# Fitting a nanobody to ClpS

How can a binder grip a surface where acidic side chains, exposed backbone and greasy patches lie side by side? Burying a polar group costs it its water, so a partner must offer hydrogen bonds as well as a close fit. That is the problem posed by this site on ClpS, a Clp protease adaptor from an Acidobacteriota bacterium.

Target: MTQTITRKEREDRSLEEKAPLFNVVLLNDDDHSYDYVIEMLQKIFCFSWQQAYDHAVEVDFTGRTILITCGLEEAQFARDQVHSYGVDHRIPHCRGSMSAIIEPAEPSAS

Starting nanobody: QVQLVESGGGSVQPGGSLRLSCVVSGYTFSNLRVGWFRQVPGKGLEWVSGIFPSSGNTYYADSVKGRFTISQDNAKNTVYLQMNSLKPEDTAMYYCAAKPSDDYILSRYYYWGKGTQVTVSS

Co-folded model of the target and the binder:
């Protein structure tokens, strides 16, 4: 009942290419409060309060923050969740969600 | 009106040093967050470093950490960027930018200087 796995099948498994990774990046704007960002990031990404706060500070300081690095389909889903989160009701001029983009992640360097 | 004036750019060889200055006027200096950005022609702006005048806390992009030092002189309303161990990839137009400090609402950098060119080549 024992079946011999061919050399080609073992070689094919070892030759699988690594899937490319992508960064989901939150972009700054003038329309959202710290509380909104913290709440959104905790809900979408299950971040702790401190992780979410650190991201809020970074996006405010630098204009952007990398939220997660993942495969393309997961990145697209996360970006879409950011875009669907809704308005910040604390900010009267807010017209919608914050913006996120997807960019290729740099390969792991050693 | 808020004005930011950069200076100190120039040409240096790899491994050289430059110090950029950003003189701020028209706003209470301690109420601003000031940062340095850079841009290679045809590419987007890259944040380089920032300082919060009220706390004195400093922040750096990973690409410059350990080589660049941001500092301030409150008496002169000036922010400095000391750039050491310069590499060809540091070649860019360098801008200082500022925004009012606010712990409640996120905001973009609203005030921008005209930039100063840094060129690193052999």
């Amino acid at each position: 009942m024992t079946q011999t796995i061919t050399r080609k099948e073992r070689e094919d498994r070892s030759l699988e290419e690594k899937a490319p990774l992508f960064n989901v990046v939150l972009l700054n704007d003038d329309d959202h409060s710290y509380d909104y960002v913290i709440e959104m990031l905790q809900k979408i990404f299950c971040f702790s309060w401190q992780q979410a706060y650190d991201h809020a500070v970074e996006v405010d300081f630098t204009g952007r923050t990398i939220l997660i690095t993942c495969g393309l389909e997961e990145a697209q889903f996360a970006r879409d969740q950011v875009h669907s989160y809704g308005v910040d009701h604390r900010i009267p001029h807010c017209r919608g969600s914050m913006s996120a983009i997807i960019e290729p992640a740099e390969p792991s360097a050693s | 009106q808020v004005q930011l004036v950069e200076s100190g750019g120039g040409s240096v060889q790899p491994g050289g040093s430059l110090r950029l200055s950003c003189v701020v006027s028209g706003y209470t200096f301690s109420n601003l967050r000031v940062g340095w950005f850079r841009q290679v022609p045809g590419k987007g702006l890259e944040w380089v470093s920032g300082i919060f005048p009220s706390s004195g806390n400093t922040y750096y992009a990973d690409s410059v950490k350990g080589r660049f030092t941001i500092s301030q002189d409150n008496a002169k309303n000036t922010v400095y960027l000391q750039m050491n161990s310069l590499k060809p990839e540091d070649t860019a137009m360098y801008y200082c930018a500022a925004k009012p400090s606010d712990d409640y609402i996120l905001s973009r950098y609203y005030y921008w200087g005209k930039g100063t060119q840094v060129t690193v080549s052999s």

Every structure and binding outcome here is a computed prediction, with no experimental measurement behind it. Numbering runs sequentially along each chain, without an antibody scheme. Residues belong to the nanobody unless marked as the target's.

Initially, CDR3 lies along the target's Asn28–Tyr34 stretch and reaches its helical Asp60 and Phe61. CDR1, CDR2 and framework Trp47 also meet that helix. Each mutant is built from, and compared with, the best design so far.

## Mutant 1

Does Asp103→Pro improve or worsen binding?

Prediction: It improves it, and the edit is kept. Both residues only graze target Tyr34, so contacts do not explain the gain. Proline may stiffen CDR3 or remove an unhelpful charge near an acidic surface.

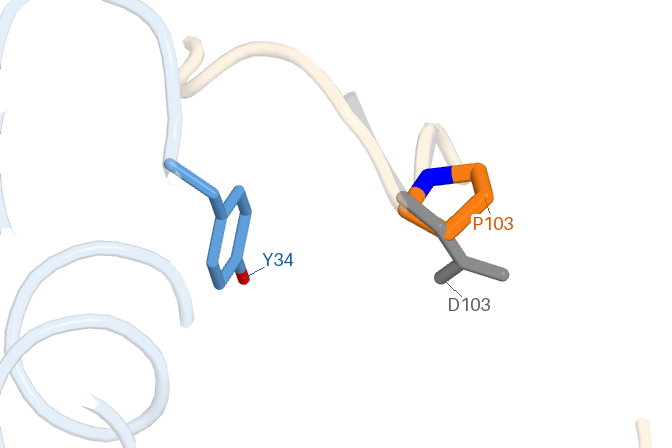
Asp103→Pro beside target Tyr34, with the old side chain gray, the new one orange and target residues blue. Each close-up shows one of several predicted models, with close polar atoms joined by dashes; the text goes by what most predictions agree on, which may be fewer bonds.

## Mutant 2

With Lys99→Tyr/Arg108→His, is binding tightened or loosened?

Prediction: Greatly loosened, with no reliable bound structure. In CDR3, Lys99 forms a salt bridge with target Asp60, and Arg108 rests against target Asp29. Tyrosine cannot replace that bridge, though either edit could be responsible.

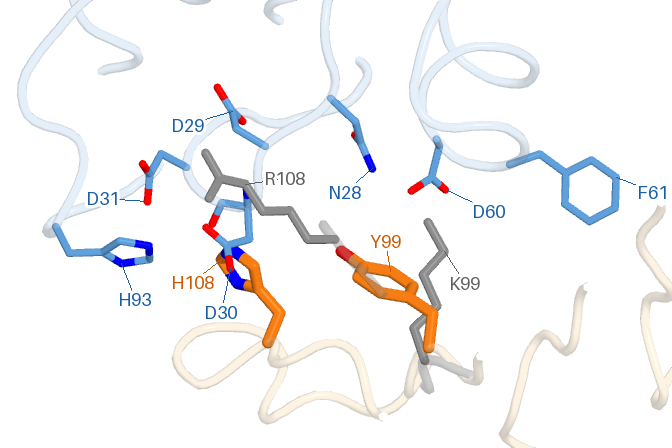
Lys99→Tyr/Arg108→His overlaid on the earlier pose, near target Asp29 and Asp60.

## Mutant 3

Does Tyr104→Ala leave binding intact?

Prediction: No, it impairs it. The backbone hydrogen bond to target Tyr34 survives, leaving the loss unexplained by contacts. The ring perhaps helps shape CDR3.

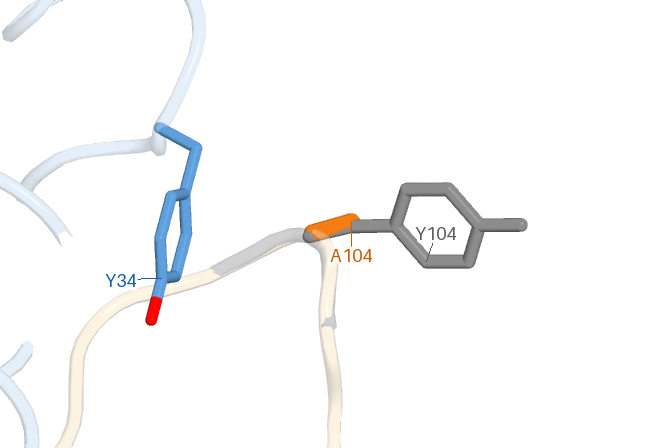
Tyr104→Ala beside target Tyr34.

## Mutant 4

Does Gly50→Ala/Ser107→Thr hold the target as well as before?

Prediction: No, less well. CDR2 position 50 loses its faint touch on target Phe61. The backbone at 107 still bonds to target Asn28 but releases target Asp29 and Asp60, while Leu106 gains contact with target Ser33. Either added methyl group might nudge the fit.

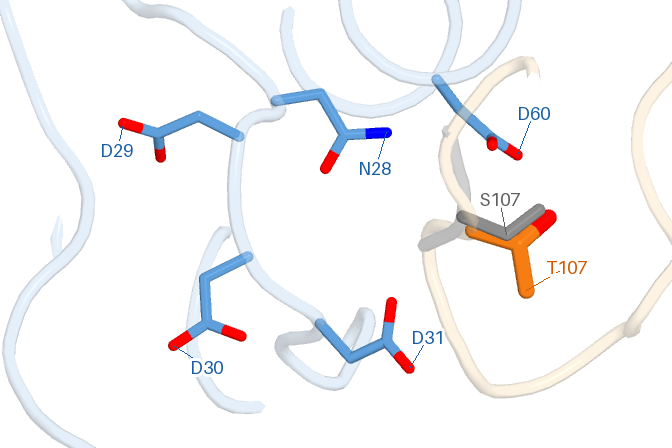
Ser107→Thr near target Asn28, Asp29 and Asp60.

## Mutant 5

Is Lys99→Arg a stronger or weaker binder than the best design so far?

Prediction: Weaker. Arginine keeps the salt bridge and the hydrogen bond to target Asp60's backbone, but no longer packs against that residue, although Leu106 gains target Asn28. Charge alone seems insufficient, and the slimmer lysine probably fits better.

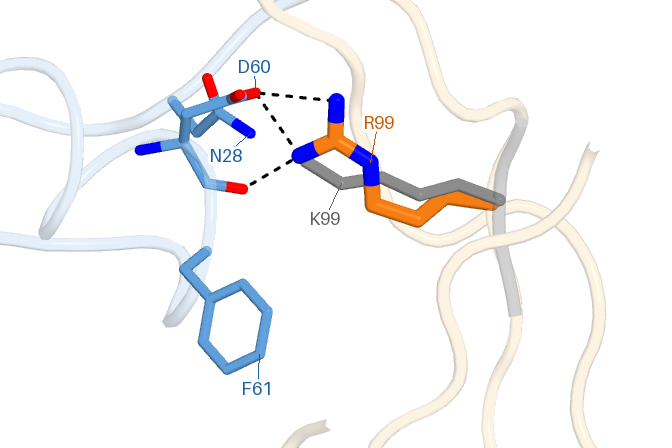
Lys99→Arg near target Asp60 and Phe61.

## Mutant 6

Does Phe52→Ile/Pro103→Asp/Ile105→Thr/Tyr110→Phe improve or worsen binding?

Prediction: It worsens it sharply, and the model cannot place the nanobody with confidence. The edits undo the helpful proline, alter residues lying against target Phe61 and Ile91, and remove the hydroxyl from Tyr110, which hydrogen-bonds to target Asp30. Their effects cannot be separated.

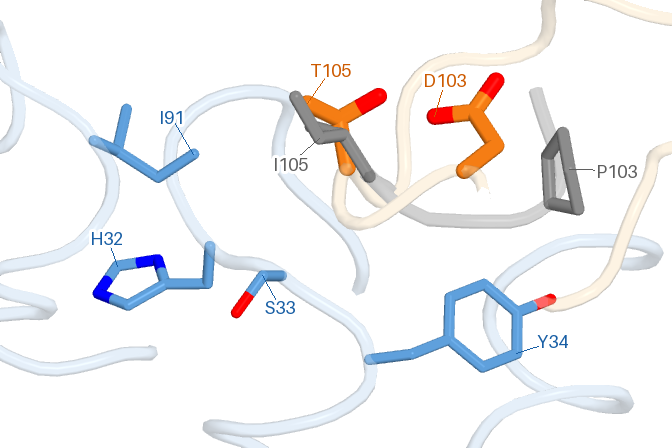
Ile105→Thr and Pro103→Asp near target Tyr34 and Ile91.

## Mutant 7

With Phe52→Glu/Tyr104→Gly/Ile105→Ser/Leu106→Met, is binding tightened or loosened?

Prediction: Loosened. Glu52 still meets target Phe61, Gly104 keeps its backbone bond, and Met106 reproduces leucine's contacts. Ser105, however, only brushes target Ile91, where isoleucine packs. That change and the missing Tyr104 ring are plausible causes.

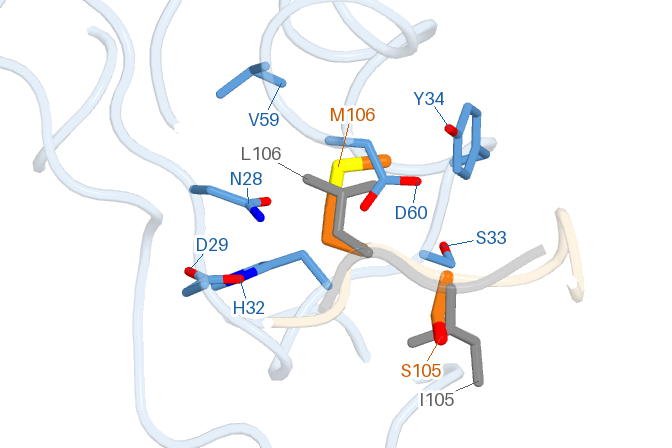
Leu106→Met and Ile105→Ser near target His32, Tyr34 and Asp60.

## Mutant 8

Does Asp102→Gly/Tyr104→Glu/Arg108→Gly/Tyr109→Glu leave binding intact?

Prediction: No, it impairs it severely, leaving no dependable complex. Asp102 has only glancing contacts, but Arg108 covers target Asp29, and Tyr109 both packs against target Phe61 and bonds to its backbone. New glutamates may be repelled by this acidic site, while glycines may slacken CDR3.

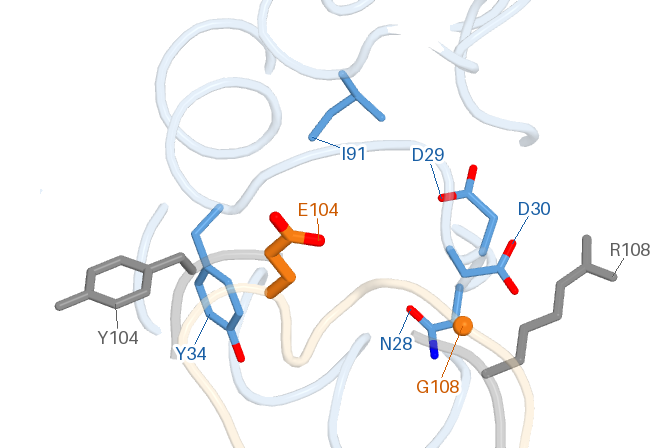
Arg108→Gly and Tyr104→Glu overlaid on the earlier pose, near target Asp29 and Tyr34.

## Mutant 9

Does Asn57→Gly/Leu106→Ile hold the target as well as before?

Prediction: Yes, even better, and both edits carry forward. Ile106 retains the backbone bond to target His32 and packing against target Tyr34, Val37 and Asp60, and adds target Ala56 and Val59. Nearby backbone bonds shift: Ser107 loses target Asp29 and Asp60, while Arg108 gains target Asn28. CDR2 position 57 has no lasting contact either way, so fuller hydrophobic packing is a likely, though untested, explanation.

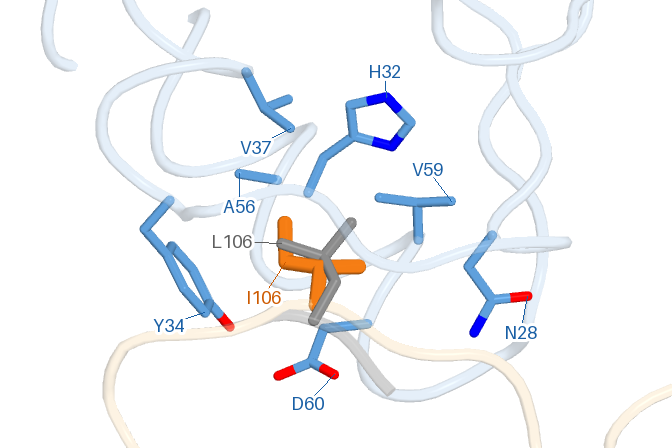
Leu106→Ile among target Tyr34, Val37, Ala56 and Val59.

## Mutant 10

Is Arg33→Gly/Ser107→Leu a stronger or weaker binder?

Prediction: Much weaker, with no trustworthy binding arrangement. CDR1's Arg33 forms a salt bridge with target Asp60, and Ser107's backbone bonds to target Asn28. Leucine may crowd that close approach, or glycine may leave a gap.

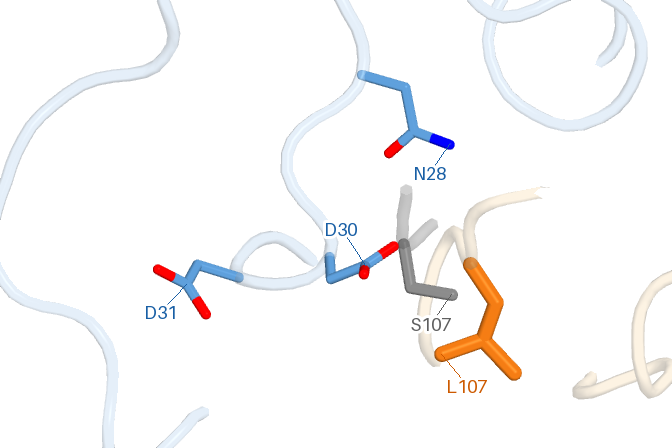
Ser107→Leu near target Asn28, Asp30 and Asp31.

## Mutant 11

Does Ile106→Leu/Arg108→Gly improve or worsen binding?

Prediction: It worsens it greatly, and the bound position becomes uncertain. Earlier designs accommodate Leu106, so suspicion falls on Gly108, which has no side chain to lay against target Asp29 and may destabilize the backbone that bonds to target Asn28.

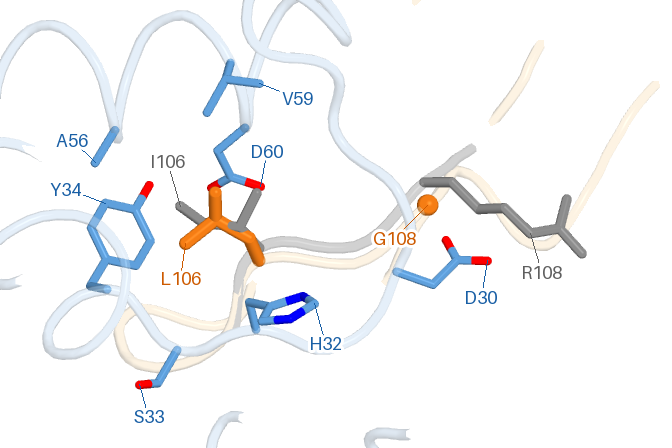
Ile106→Leu and Arg108→Gly near target Asp30, Tyr34 and Val59.

## Mutant 12

With Ile105→His/Ile106→Gln/Ser107→Tyr/Arg108→Tyr, is binding tightened or loosened?

Prediction: Drastically loosened, with no credible complex. Polar glutamine replaces the isoleucine nestled against target Tyr34 and Val37, and bulky rings arrive where CDR3 hugs the target's Asn28–His32 loop. Any of these could disturb the fit.

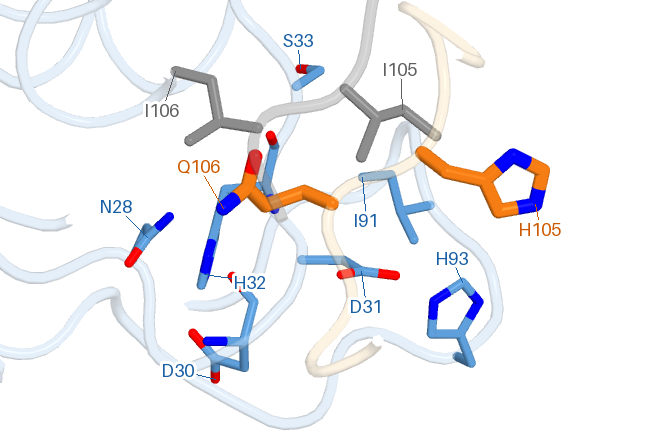
Ile106→Gln and Ile105→His overlaid on the earlier pose, near target His32 and Ile91.

## Mutant 13

Does Arg33→Ile/Ile105→Thr/Arg108→Thr/Tyr110→Arg leave binding intact?

Prediction: Yes, and it improves it, so all these edits stay. Thr108 packs along target Asn28–Asp30 and hydrogen-bonds to Asp30 through both backbone and side chain. Thr105 trades target Asp31 and Ile91 for target Ser33. Ile106 gives up target Ala56 and Val59 for target Asp29, His32 and Met98.

Meanwhile, position 33 loses its salt bridge and merely grazes target Phe61, and position 110 loses a hydrogen bond to target Asp31. A closer fit to the acidic loop may outweigh these losses, but no single edit can take the credit.

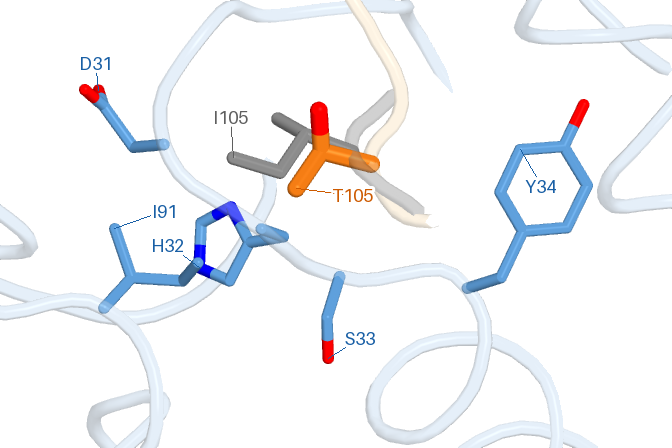
Ile105→Thr near target Asp31, Ser33 and Ile91.

## Mutant 14

Does Tyr104→Ile/Thr108→Asp hold the target as well as before?

Prediction: No, far less well, and no convincing complex emerges. Aspartate would face target Asp29 and Asp30, inviting repulsion where threonine hydrogen-bonds. Replacing Tyr104, whose backbone bonds to target Tyr34, may also contribute.

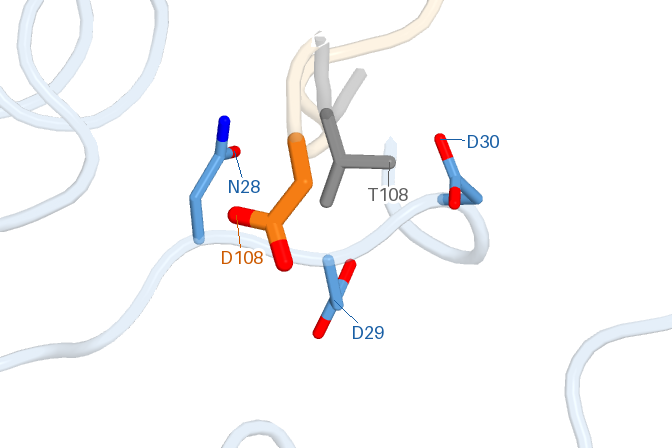
Thr108→Asp overlaid on the earlier pose, beside target Asn28, Asp29 and Asp30.

## Mutant 15

Is Thr105→Gly a stronger or weaker binder?

Prediction: Weaker. Packing against target Ser33 dwindles to light touches, even though Ser107 regains a backbone bond to target Asp29. A branched side chain here probably supplies contact and steadies CDR3.

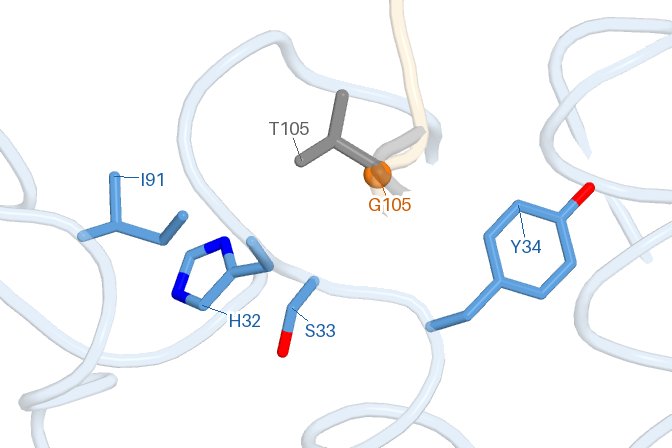
Thr105→Gly near target His32, Ser33 and Tyr34.

## Mutant 16

Does Phe52→Leu/Tyr59→Gly improve or worsen binding?

Prediction: It improves it, and both CDR2 edits are kept. Position 52 stops packing against target Phe61, and position 59 has no persistent contact before or after. The contacts offer no explanation for the gain.

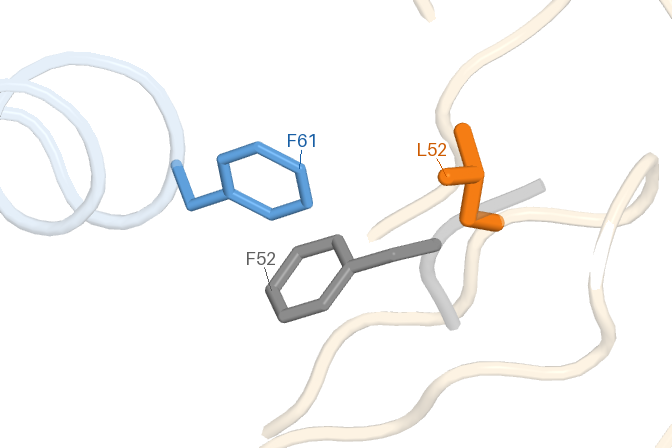
Phe52→Leu near target Phe61.

## Mutant 17

With Thr108→Ala/Tyr109→Met, is binding tightened or loosened?

Prediction: Greatly loosened, with the nanobody's placement unresolved. Alanine lacks the hydroxyl that bonds to target Asp30, and methionine lacks the ring and hydroxyl that engage target Phe61. Either loss could matter.

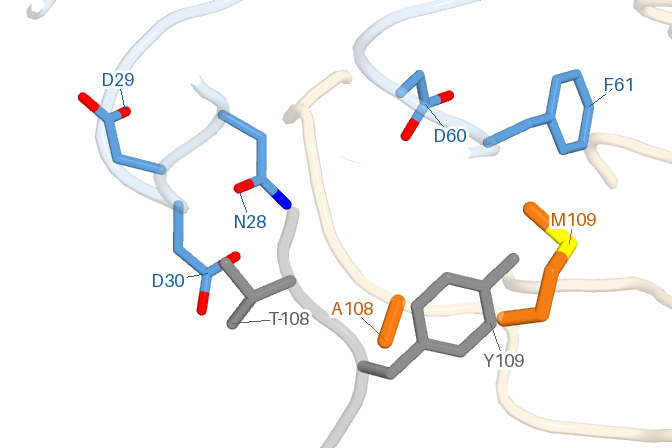
Thr108→Ala/Tyr109→Met near target Asp30 and Phe61.

## The resulting design

Mutant 16 is the best overall, with a confidently modelled interface and far better predicted binding than the start.

Final nanobody: QVQLVESGGGSVQPGGSLRLSCVVSGYTFSNLIVGWFRQVPGKGLEWVSGILPSSGGTGYADSVKGRFTISQDNAKNTVYLQMNSLKPEDTAMYYCAAKPSDPYTISTYRYWGKGTQVTVSS

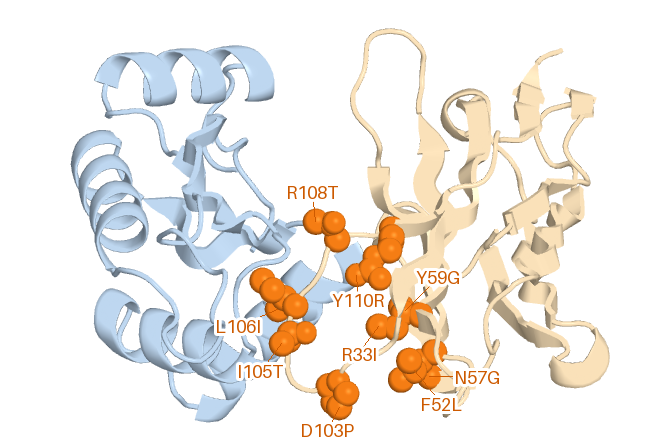
The final complex, with the target pale blue, the nanobody pale orange and side chains that differ from the start as orange spheres.

## What this target wants

The predictions favor a CDR3 whose backbone hydrogen-bonds to target Asn28, Asp30, His32, Tyr34 and Asp60. Along it, they favor proline at 103, tyrosine at 104, a branched residue at 105, hydrophobic isoleucine at 106 against target Tyr34, Val37 and Met98, small serine at 107, and threonine's hydroxyl at 108 for target Asp30.

At the target's helix, they favor Lys99 paired with its Asp60, Tyr109 and Ile33 against its Phe61, and Trp47 against its Thr62. Arg33's salt bridge and the CDR2 rings at 52 and 59 appear dispensable.

The predictions argue against arginine at 99, alanine at 104 and glycine at 105. Less certainly, since these edits come in groups, they discourage extra bulk at 107, a stripped side chain at 108, replacing Tyr109, and new negative charges in CDR3.